Target, Nucleotide-binding oligomerization domain-containing protein 1 from Hondaea fermentalgiana (possibly a single domain): MMSDEDELNLLIEAIKNGETETSLYLNNIGDEGATALANALANNASLQTLSLSYNIIGDEGATALANALASNESLQTLK

Starting nanobody, numbered sequentially along its chain: QVQLVESGGGLVQAGGSLRLSCAASRRTGKILKMAWFRQAPGKEREFVAKIRWESGSTTYGDSVKGRFTISRDNAEYLVYLQMDSLKPEDTAVYYCAALVLLSSGRGYYLNDYWGQGTQVTVSS

This is the structural model for those sequences.
Amino acid sequence: MMSDEDELNLLIEAIKNGETETSLYLNNIGDEGATALANALANNASLQTLSLSYNIIGDEGATALANALASNESLQTLK
Amino acid sequence: QVQLVESGGGLVQAGGSLRLSCAASRRTGKILKMAWFRQAPGKEREFVAKIRWESGSTTYGDSVKGRFTISRDNAEYLVYLQMDSLKPEDTAVYYCAALVLLSSGRGYYLNDYWGQGTQVTVSS
């Protein structure tokens, strides 16, 4: 059985493994989850498309993601 | 890799019922969850209901709880939305979506897939 946390870990691992496209929806990512995702994005040079529509992301998590996206140069489409 | 086709939309009177279906085809990978969303004219698309594929566990949006029921036919890869006690406010295009676990040469990843939508119109 996959939990929200298992799904998020799969998303992060896909990014670390160099996938060019991945997505997640209807996940309670939260502040800590979003921070982990932000760290993966900041260090990533391969991901071009990421879909995160309809997730629950806290205010601090949203800030962490925005900061990571400012430094990321590979991502072309964020939904 | 996954194609979703909705059906069952139409015109119905307030207080009536309607059942939507969503068929998943070209199934490469493992469906983790499926969901219904809807978008009314001039509004953002909103969550209606979801079902986790393996467990059958369901979650509903507040505006439809108690009136709508999501279910699935595991063997046929079908998802249903039974809509009872319909109101004019339920008028929208209804979309089926799936989150799918896939594999590549690099490992596992997730992707989402969406159907084209089916129109539901509830008249007073």

Nothing here has been assayed; all structures and effects on binding are a model's predictions.

## Design 1: CDR3 positions 98, 99 and 109

With A98S+L99E+Y109R, predicted affinity decreases sharply from that of the starting nanobody. S98 keeps the backbone hydrogen bond to target Y25, and R109 adds salt bridges to target E19 and E21. E99 still lies against target L24 and Y25, but it replaces a hydrophobic side chain with a negative charge close to target E7. That repulsion is a plausible cause, though the swaps are not separated. Binder L110 also loses contact with target L10, and binder N111 loses its hydrogen bond to target S23.

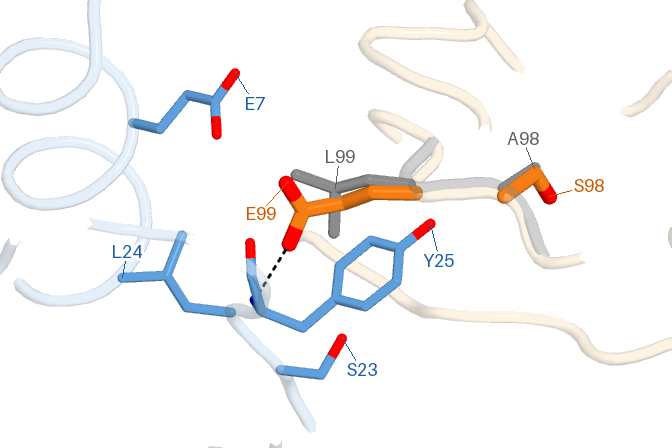
L99E and A98S near target E7, L24 and Y25, with old side chains in gray, new ones in orange and target residues in blue. In every panel, a dashed line is a polar contact in that particular model; only those that persist from model to model count as bonds in the text.

## Design 2: CDR3 positions 109 and 110

Y109F+L110D has a strongly negative predicted effect, and the complex cannot be modelled with confidence. In the current lead, still the starting sequence, L110 rests against target E7 and L10 while its backbone hydrogen-bonds to the target strand at T22 and S23. Aspartate would remove that hydrophobic contact and bring another acid toward E7. This looks more disruptive than losing the hydroxyl of binder Y109, which lies on target E19.

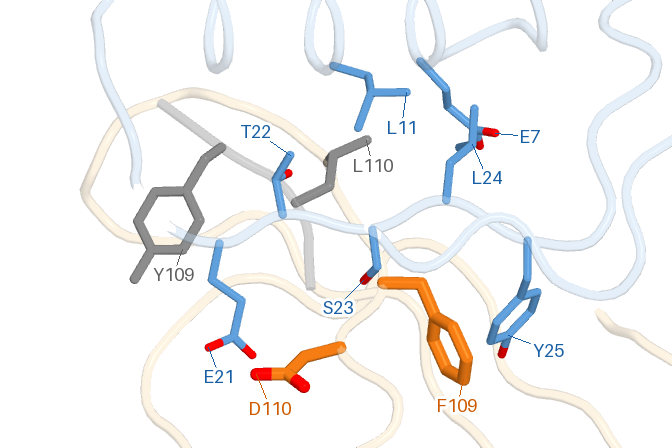
Y109F and L110D laid onto the earlier design's pose, near target E7, E21, T22 and S23.

## Design 3: CDR3 positions 108, 110 and 112

Predicted affinity is essentially unchanged by Y108H+L110I+D112F. I110 preserves the backbone bonds to target T22 and S23 and settles against target L10, L11 and L24, a suitable setting for an aliphatic side chain. F112 gives up aspartate's side-chain hydrogen bond to target S23 but spreads across S23, L24, Y25 and S51. Binder position 108 only grazes the target either way, and binder L99 loses its backbone bond to target Y25. Gains and losses may cancel, and the swaps are not kept.

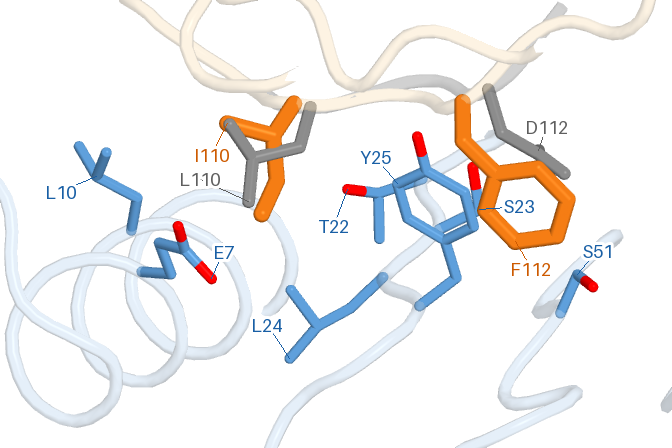
L110I and D112F beside target L10, S23, L24 and Y25.

## Design 4: one position in each CDR

For K33E+R52K+L102E, the predicted effect is strongly negative, with no reliable pose. In the current lead, K33 forms a salt bridge with target E7 and hydrogen-bonds to the backbone of target Y25 and L26. Glutamate cannot donate those bonds and would repel E7, making it the leading suspect. R52K preserves the positive charge facing target D4 and E7, and binder L102 has no stable contact to lose.

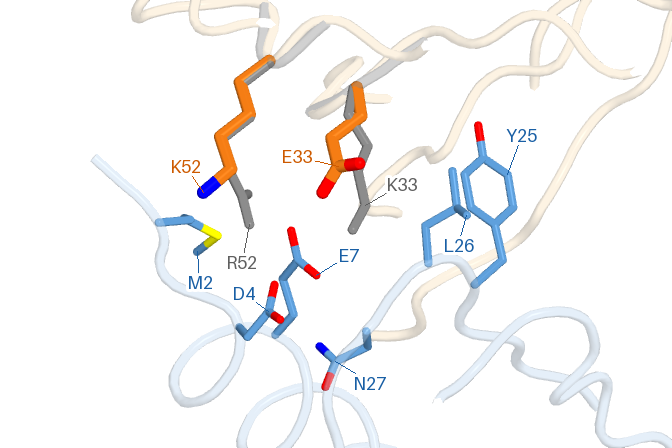
K33E and R52K laid onto the earlier design's pose, near target D4, E7, Y25 and L26.

## Design 5: positions 52, 110 and 112

R52K+L110Y+D112N brings a large decrease in predicted affinity. The pose is too uncertain to read new contacts from. Tyrosine may be too bulky for the space binder L110 occupies beside target E7 and L10, possibly disturbing the backbone pairing with target S23. The other swaps alter side chains that bond to target D4 and E7 (binder R52) and S23 (binder D112), so the cause remains open.

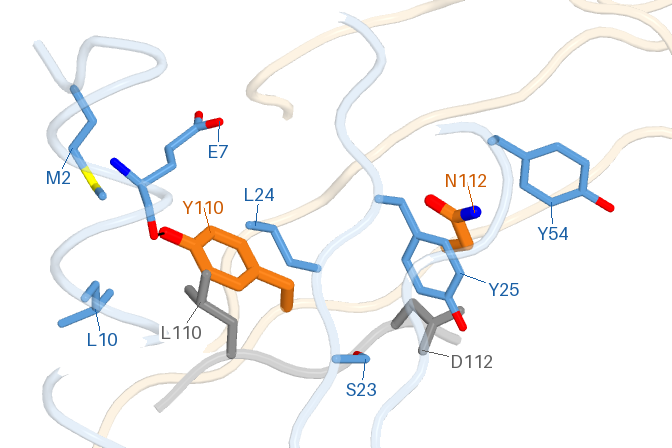
L110Y and D112N with target E7, L10, S23 and Y25.

## Design 6: positions 33 and 112

Predicted affinity decreases steeply with K33R+D112V, and no dependable pose emerges. Arginine retains the charge, but its broad end may not fit where lysine reaches both target E7 and the backbone of Y25 and L26. Valine removes binder D112's side-chain hydrogen bond to target S23. Design 3 tolerates losing that bond, which points tentatively toward K33R, although valine's branched shape could bring its own cost.

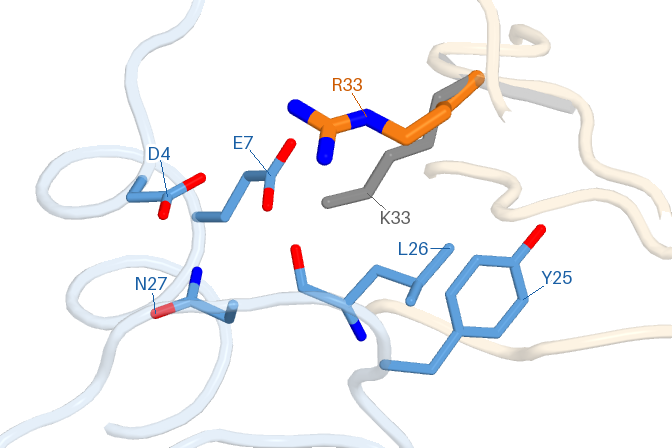
K33R laid onto the earlier design's pose, near target E7, Y25 and L26.

## Design 7: CDR3 positions 106 and 107

The predicted effect of R106P+G107S is negative and large. In the current lead, R106 lies along target N17, G18 and E19, hydrogen-bonding to the first two and forming a salt bridge with the third. Proline has neither a charge nor a backbone NH, and it makes no lasting contact. S107 now touches target N17 and binder K33 gains a salt bridge to target D4, but these apparently cannot replace the arginine's network.

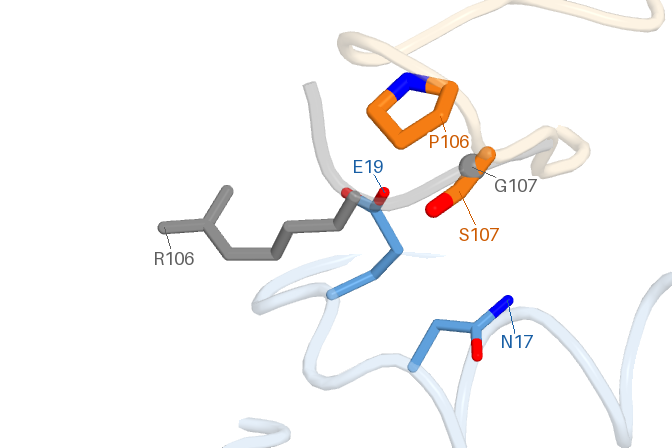
R106P and G107S near target N17 and E19, with the old binder laid onto the new pose.

## Design 8: CDR3 position 109

Y109F alone leaves predicted affinity about level. Phenylalanine lies on target E19 as tyrosine does, so the hydroxyl appears dispensable. The swap is not kept, but it suggests that L110D accounts for the loss in design 2.

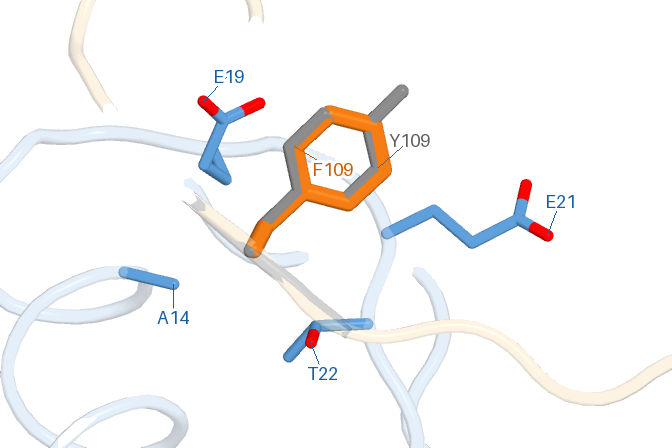
Y109F beside target E19, E21 and T22.

## Design 9: CDR3 positions 101 and 106

With L101P+R106N, predicted affinity decreases greatly and the binder has no trustworthy placement. Binder L101 normally covers target L10, and proline would shorten its reach while constraining the loop. Asparagine cannot reproduce binder R106's salt bridge to target E19. Both designs that replace this arginine fare poorly, though each includes another swap.

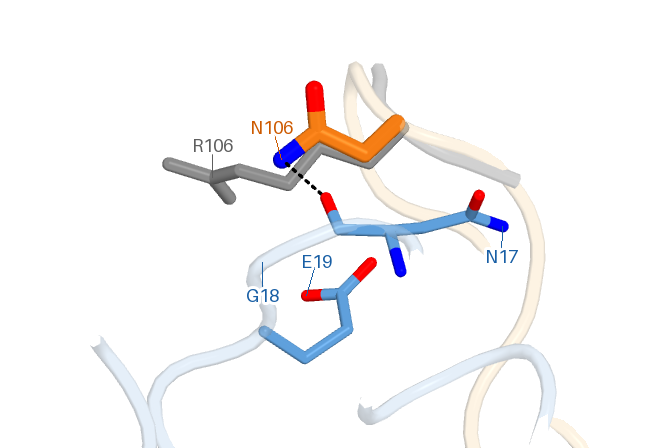
R106N near target N17, G18 and E19.

## Design 10: positions 55, 104 and 110

S55T+S104L+L110Q gives a strongly negative predicted effect, leaving the pose unresolved. Leucine cannot make binder S104's hydrogen bond to target E19, and glutamine puts a polar group where binder L110 meets target L10. Either could matter more than the added methyl at binder position 55, next to target M1.

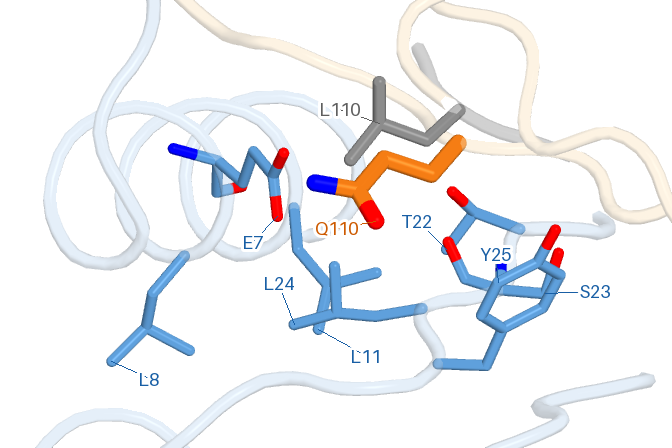
L110Q laid onto the earlier design's pose, near target E7, L11, S23 and L24.

## Design 11: CDR2 position 52

For R52G, the predicted effect is about neutral. The arginine's salt bridges to target D4 and E7 disappear, as does its hydrogen bond to the backbone of target M2, and glycine supplies nothing in their place. Charge pairs near a flexible terminus may contribute little because water competes for them. This makes lost arginine contacts an unlikely explanation for designs 4 and 5. The current lead retains R52.

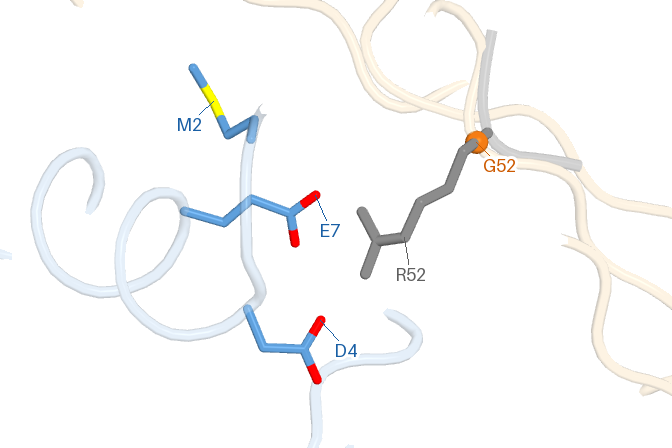
R52G near target M2, D4 and E7.

## Design 12: CDR3 position 111

N111K increases predicted affinity. Asparagine's hydrogen bond to target S23 gives way to a salt bridge between lysine and target E21. The longer, positive side chain probably suits this acidic spot on the target strand. Neighboring binder D112 trades its backbone bond to target S23 for packing against the same residue. This design becomes the current lead.

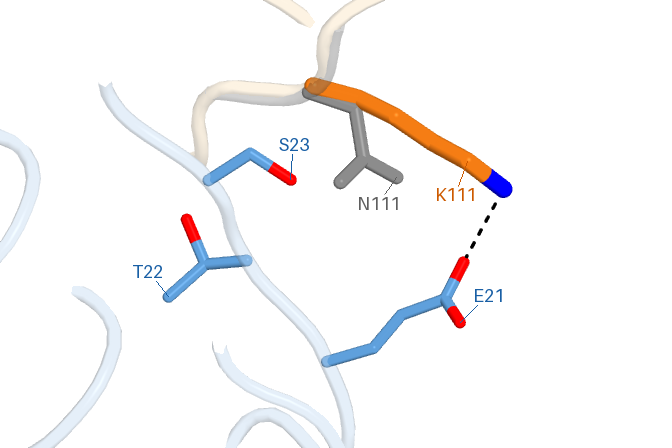
N111K beside target E21, T22 and S23.

## Design 13: positions 52 and 107

Adding R52I+G107K decreases predicted affinity by a wide margin, with no credible pose. Since binder R52 is dispensable in design 11, losing its salt bridges is probably not enough to explain this. Isoleucine may fit poorly near target D4 and E7. Alternatively, the CDR3 loop may need the flexibility of G107, which only brushes target N17 and E19.

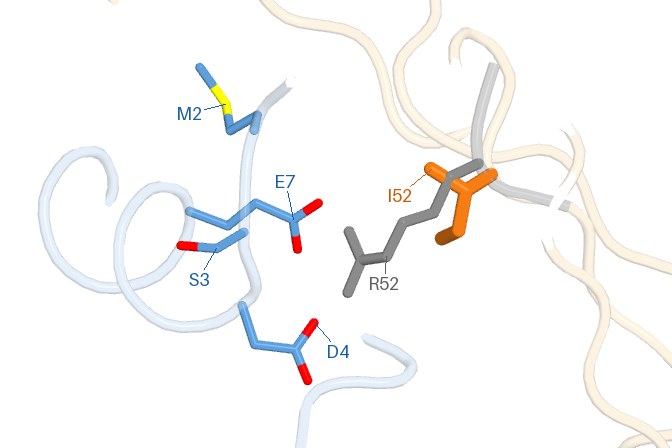
R52I near target M2, D4 and E7.

## Design 14: CDR3 position 101

The predicted effect of L101G is negative. Removing the leucine side chain ends its contact with target L10, and binder R106 loses its backbone hydrogen bond to target N17. Binder Y108 now meets target L10, apparently without making up the difference. L101 likely provides both hydrophobic cover and support for the loop.

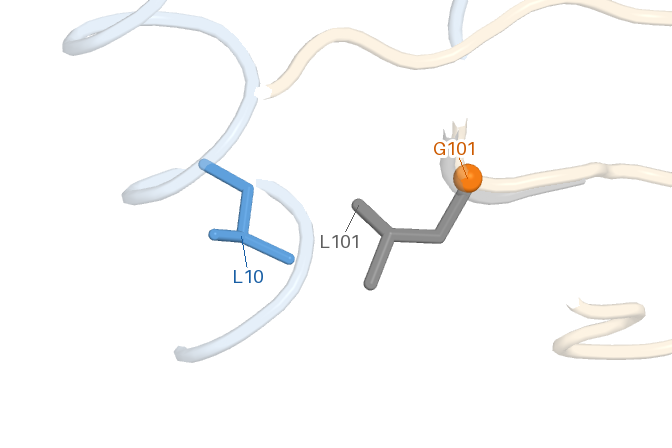
L101G beside target L10.

## Design 15: positions 32, 54 and 102

With L32D+E54D+L102E, predicted affinity increases. D32 keeps leucine's contact with target M2 and adds one with target E7, despite their like charges. Binder position 54 only skims target M1 before and after, and binder position 102 still has no regular partner. Elsewhere, binder R45 gains a backbone hydrogen bond to target Y54 and binder L99 reaches target S23, while binder K50 loses its bond to target L26. These contacts do not clearly explain the gain or single out a swap. All three pass into the current lead.

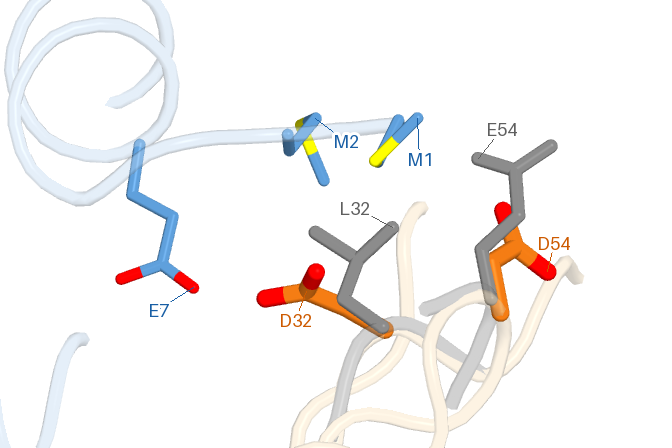
L32D and E54D near target M1, M2 and E7.

## Design 16: positions 55 and 105

S55G+G105P has a positive predicted effect. Neither binder position holds a steady contact before or after, and the only change at the interface is the loss of binder R45's backbone bond to target Y54. The contacts therefore offer no explanation. Proline might stiffen CDR3 in a useful shape, or glycine might ease a CDR2 turn. Both swaps join the current lead.

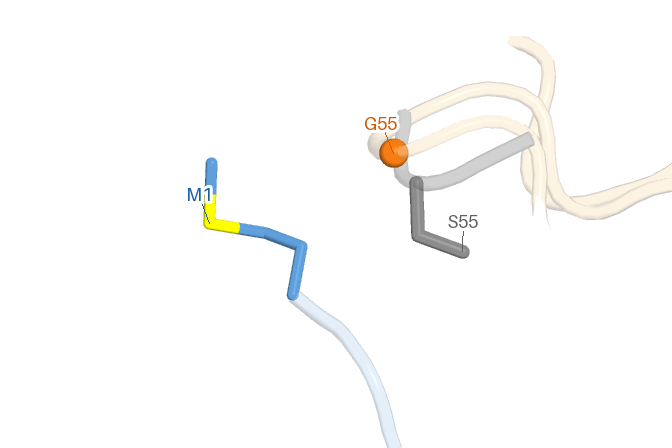
S55G near target M1.

## Design 17: CDR1 position 32

Predicted affinity decreases with D32P. Proline stays on target M2 but no longer touches target E7, and neighboring binder K33 also loses its packing against E7. Relieving the like-charge pairing is not enough, nor are new hydrogen bonds from binder K50 and D54 to the target backbone. Proline's rigid backbone may shift CDR1 away from its preferred position.

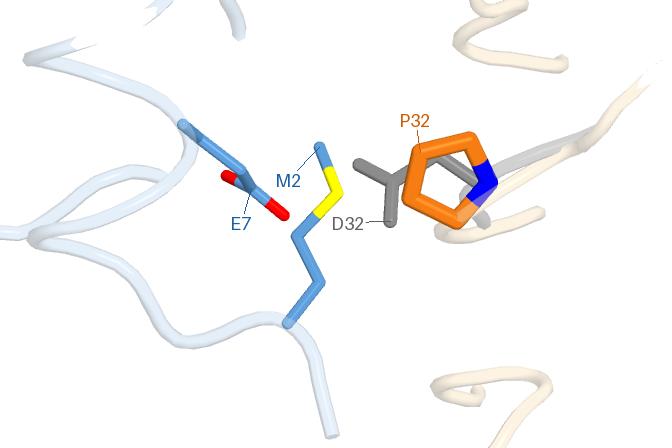
D32P beside target M2 and E7.

## Design 18: positions 32 and 99

D32W+L99I produces a large negative predicted effect. W32 touches target M2, E7 and L10 and hydrogen-bonds to E7. I99, however, retains only its packing on target Y25, losing leucine's contacts with S23 and L24 and its backbone bond to Y25. Binder A97 loses its backbone bond to target Y25 too, and binder K33 no longer packs against target E7 or Y25. Either isoleucine's branching or tryptophan's bulk may unsettle this central patch, outweighing the added contacts.

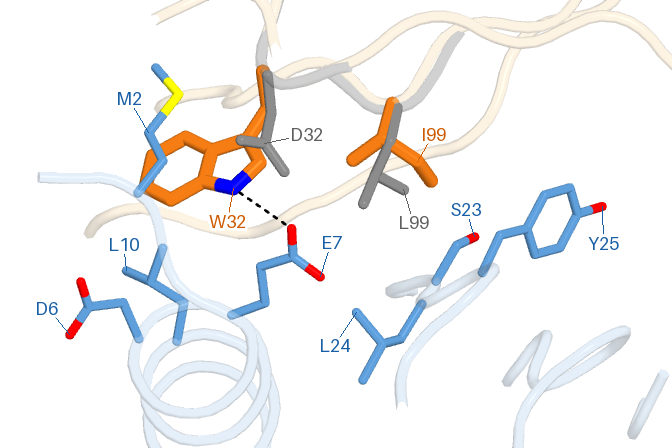
D32W and L99I with target M2, E7, L10, L24 and Y25.

## Design 19: CDR3 positions 108 and 109

Under Y108W+Y109K, predicted affinity decreases. W108 makes only glancing contact with target L10 and A14, as tyrosine does. K109 lies against target E19 without forming a salt bridge, so it gives up an aromatic ring for no evident charge pairing. Binder K33 also loses its packing on target E7, while binder R45 and K50 gain hydrogen bonds. The lost ring may matter, but the contacts do not settle the cause.

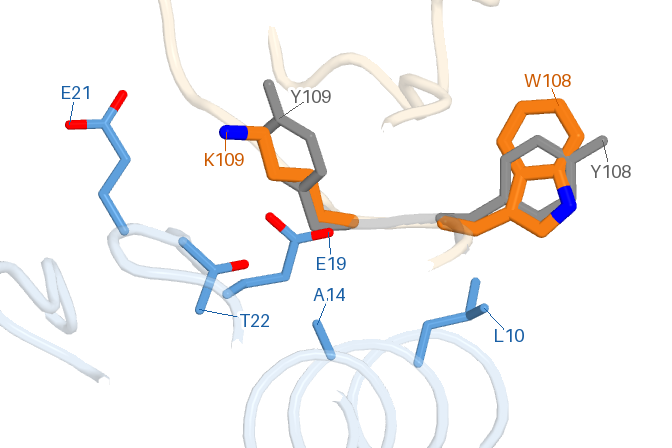
Y109K and Y108W near target L10, A14, E19 and E21.

## What the predictions favor

Design 16 is the best overall, carrying L32D+E54D+S55G+L102E+G105P+N111K. Its interface is confidently modelled, and its predicted affinity is far above that of the start.

Final sequence: QVQLVESGGGLVQAGGSLRLSCAASRRTGKIDKMAWFRQAPGKEREFVAKIRWDGGSTTYGDSVKGRFTISRDNAEYLVYLQMDSLKPEDTAVYYCAALVLESSPRGYYLKDYWGQGTQVTVSS

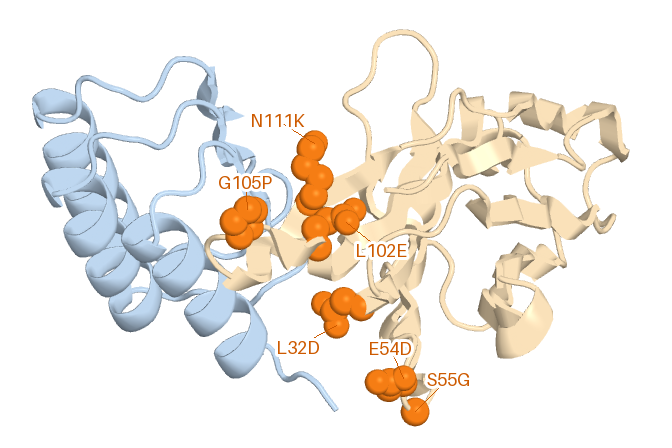
The whole final complex, with the target in pale blue, the binder in pale orange and side chains that differ from the start as orange spheres.

The modelled interface centers on target T22 through L26. Binder positions 97 to 99 make backbone hydrogen bonds to target Y25, and binder L110 does so to target T22 and S23. Binder K33 links this stretch to target E7. Framework residues F37, R45, F47 and W114, none of them varied here, cover target L26 and Y54.

In the binder, the predictions favor leucine at 99 and 101, and leucine or possibly isoleucine at 110, facing the surface around target L10, L24 and Y25. They favor lysine at 111 near target E21, although that contact is packing rather than a salt bridge in the final model. Lysine at 33, arginine at 106 and an aromatic ring at 109 also look worth keeping, though their replacements by other kinds of side chain all come with additional swaps. Aspartate is preferred to proline at 32, and the R52 side chain appears optional. The other retained swaps are supported only as groups.

The predictions argue against removing the side chain at binder position 101 and, less directly, against acids at 33, 99 or 110 and polar or bulky replacements at 110. Charge alone is a poor guide against this acidic target, since a design that adds acids at the periphery improves and one that adds salt bridges declines. The favored designs keep the backbone bonds and close packing along target T22 to L26.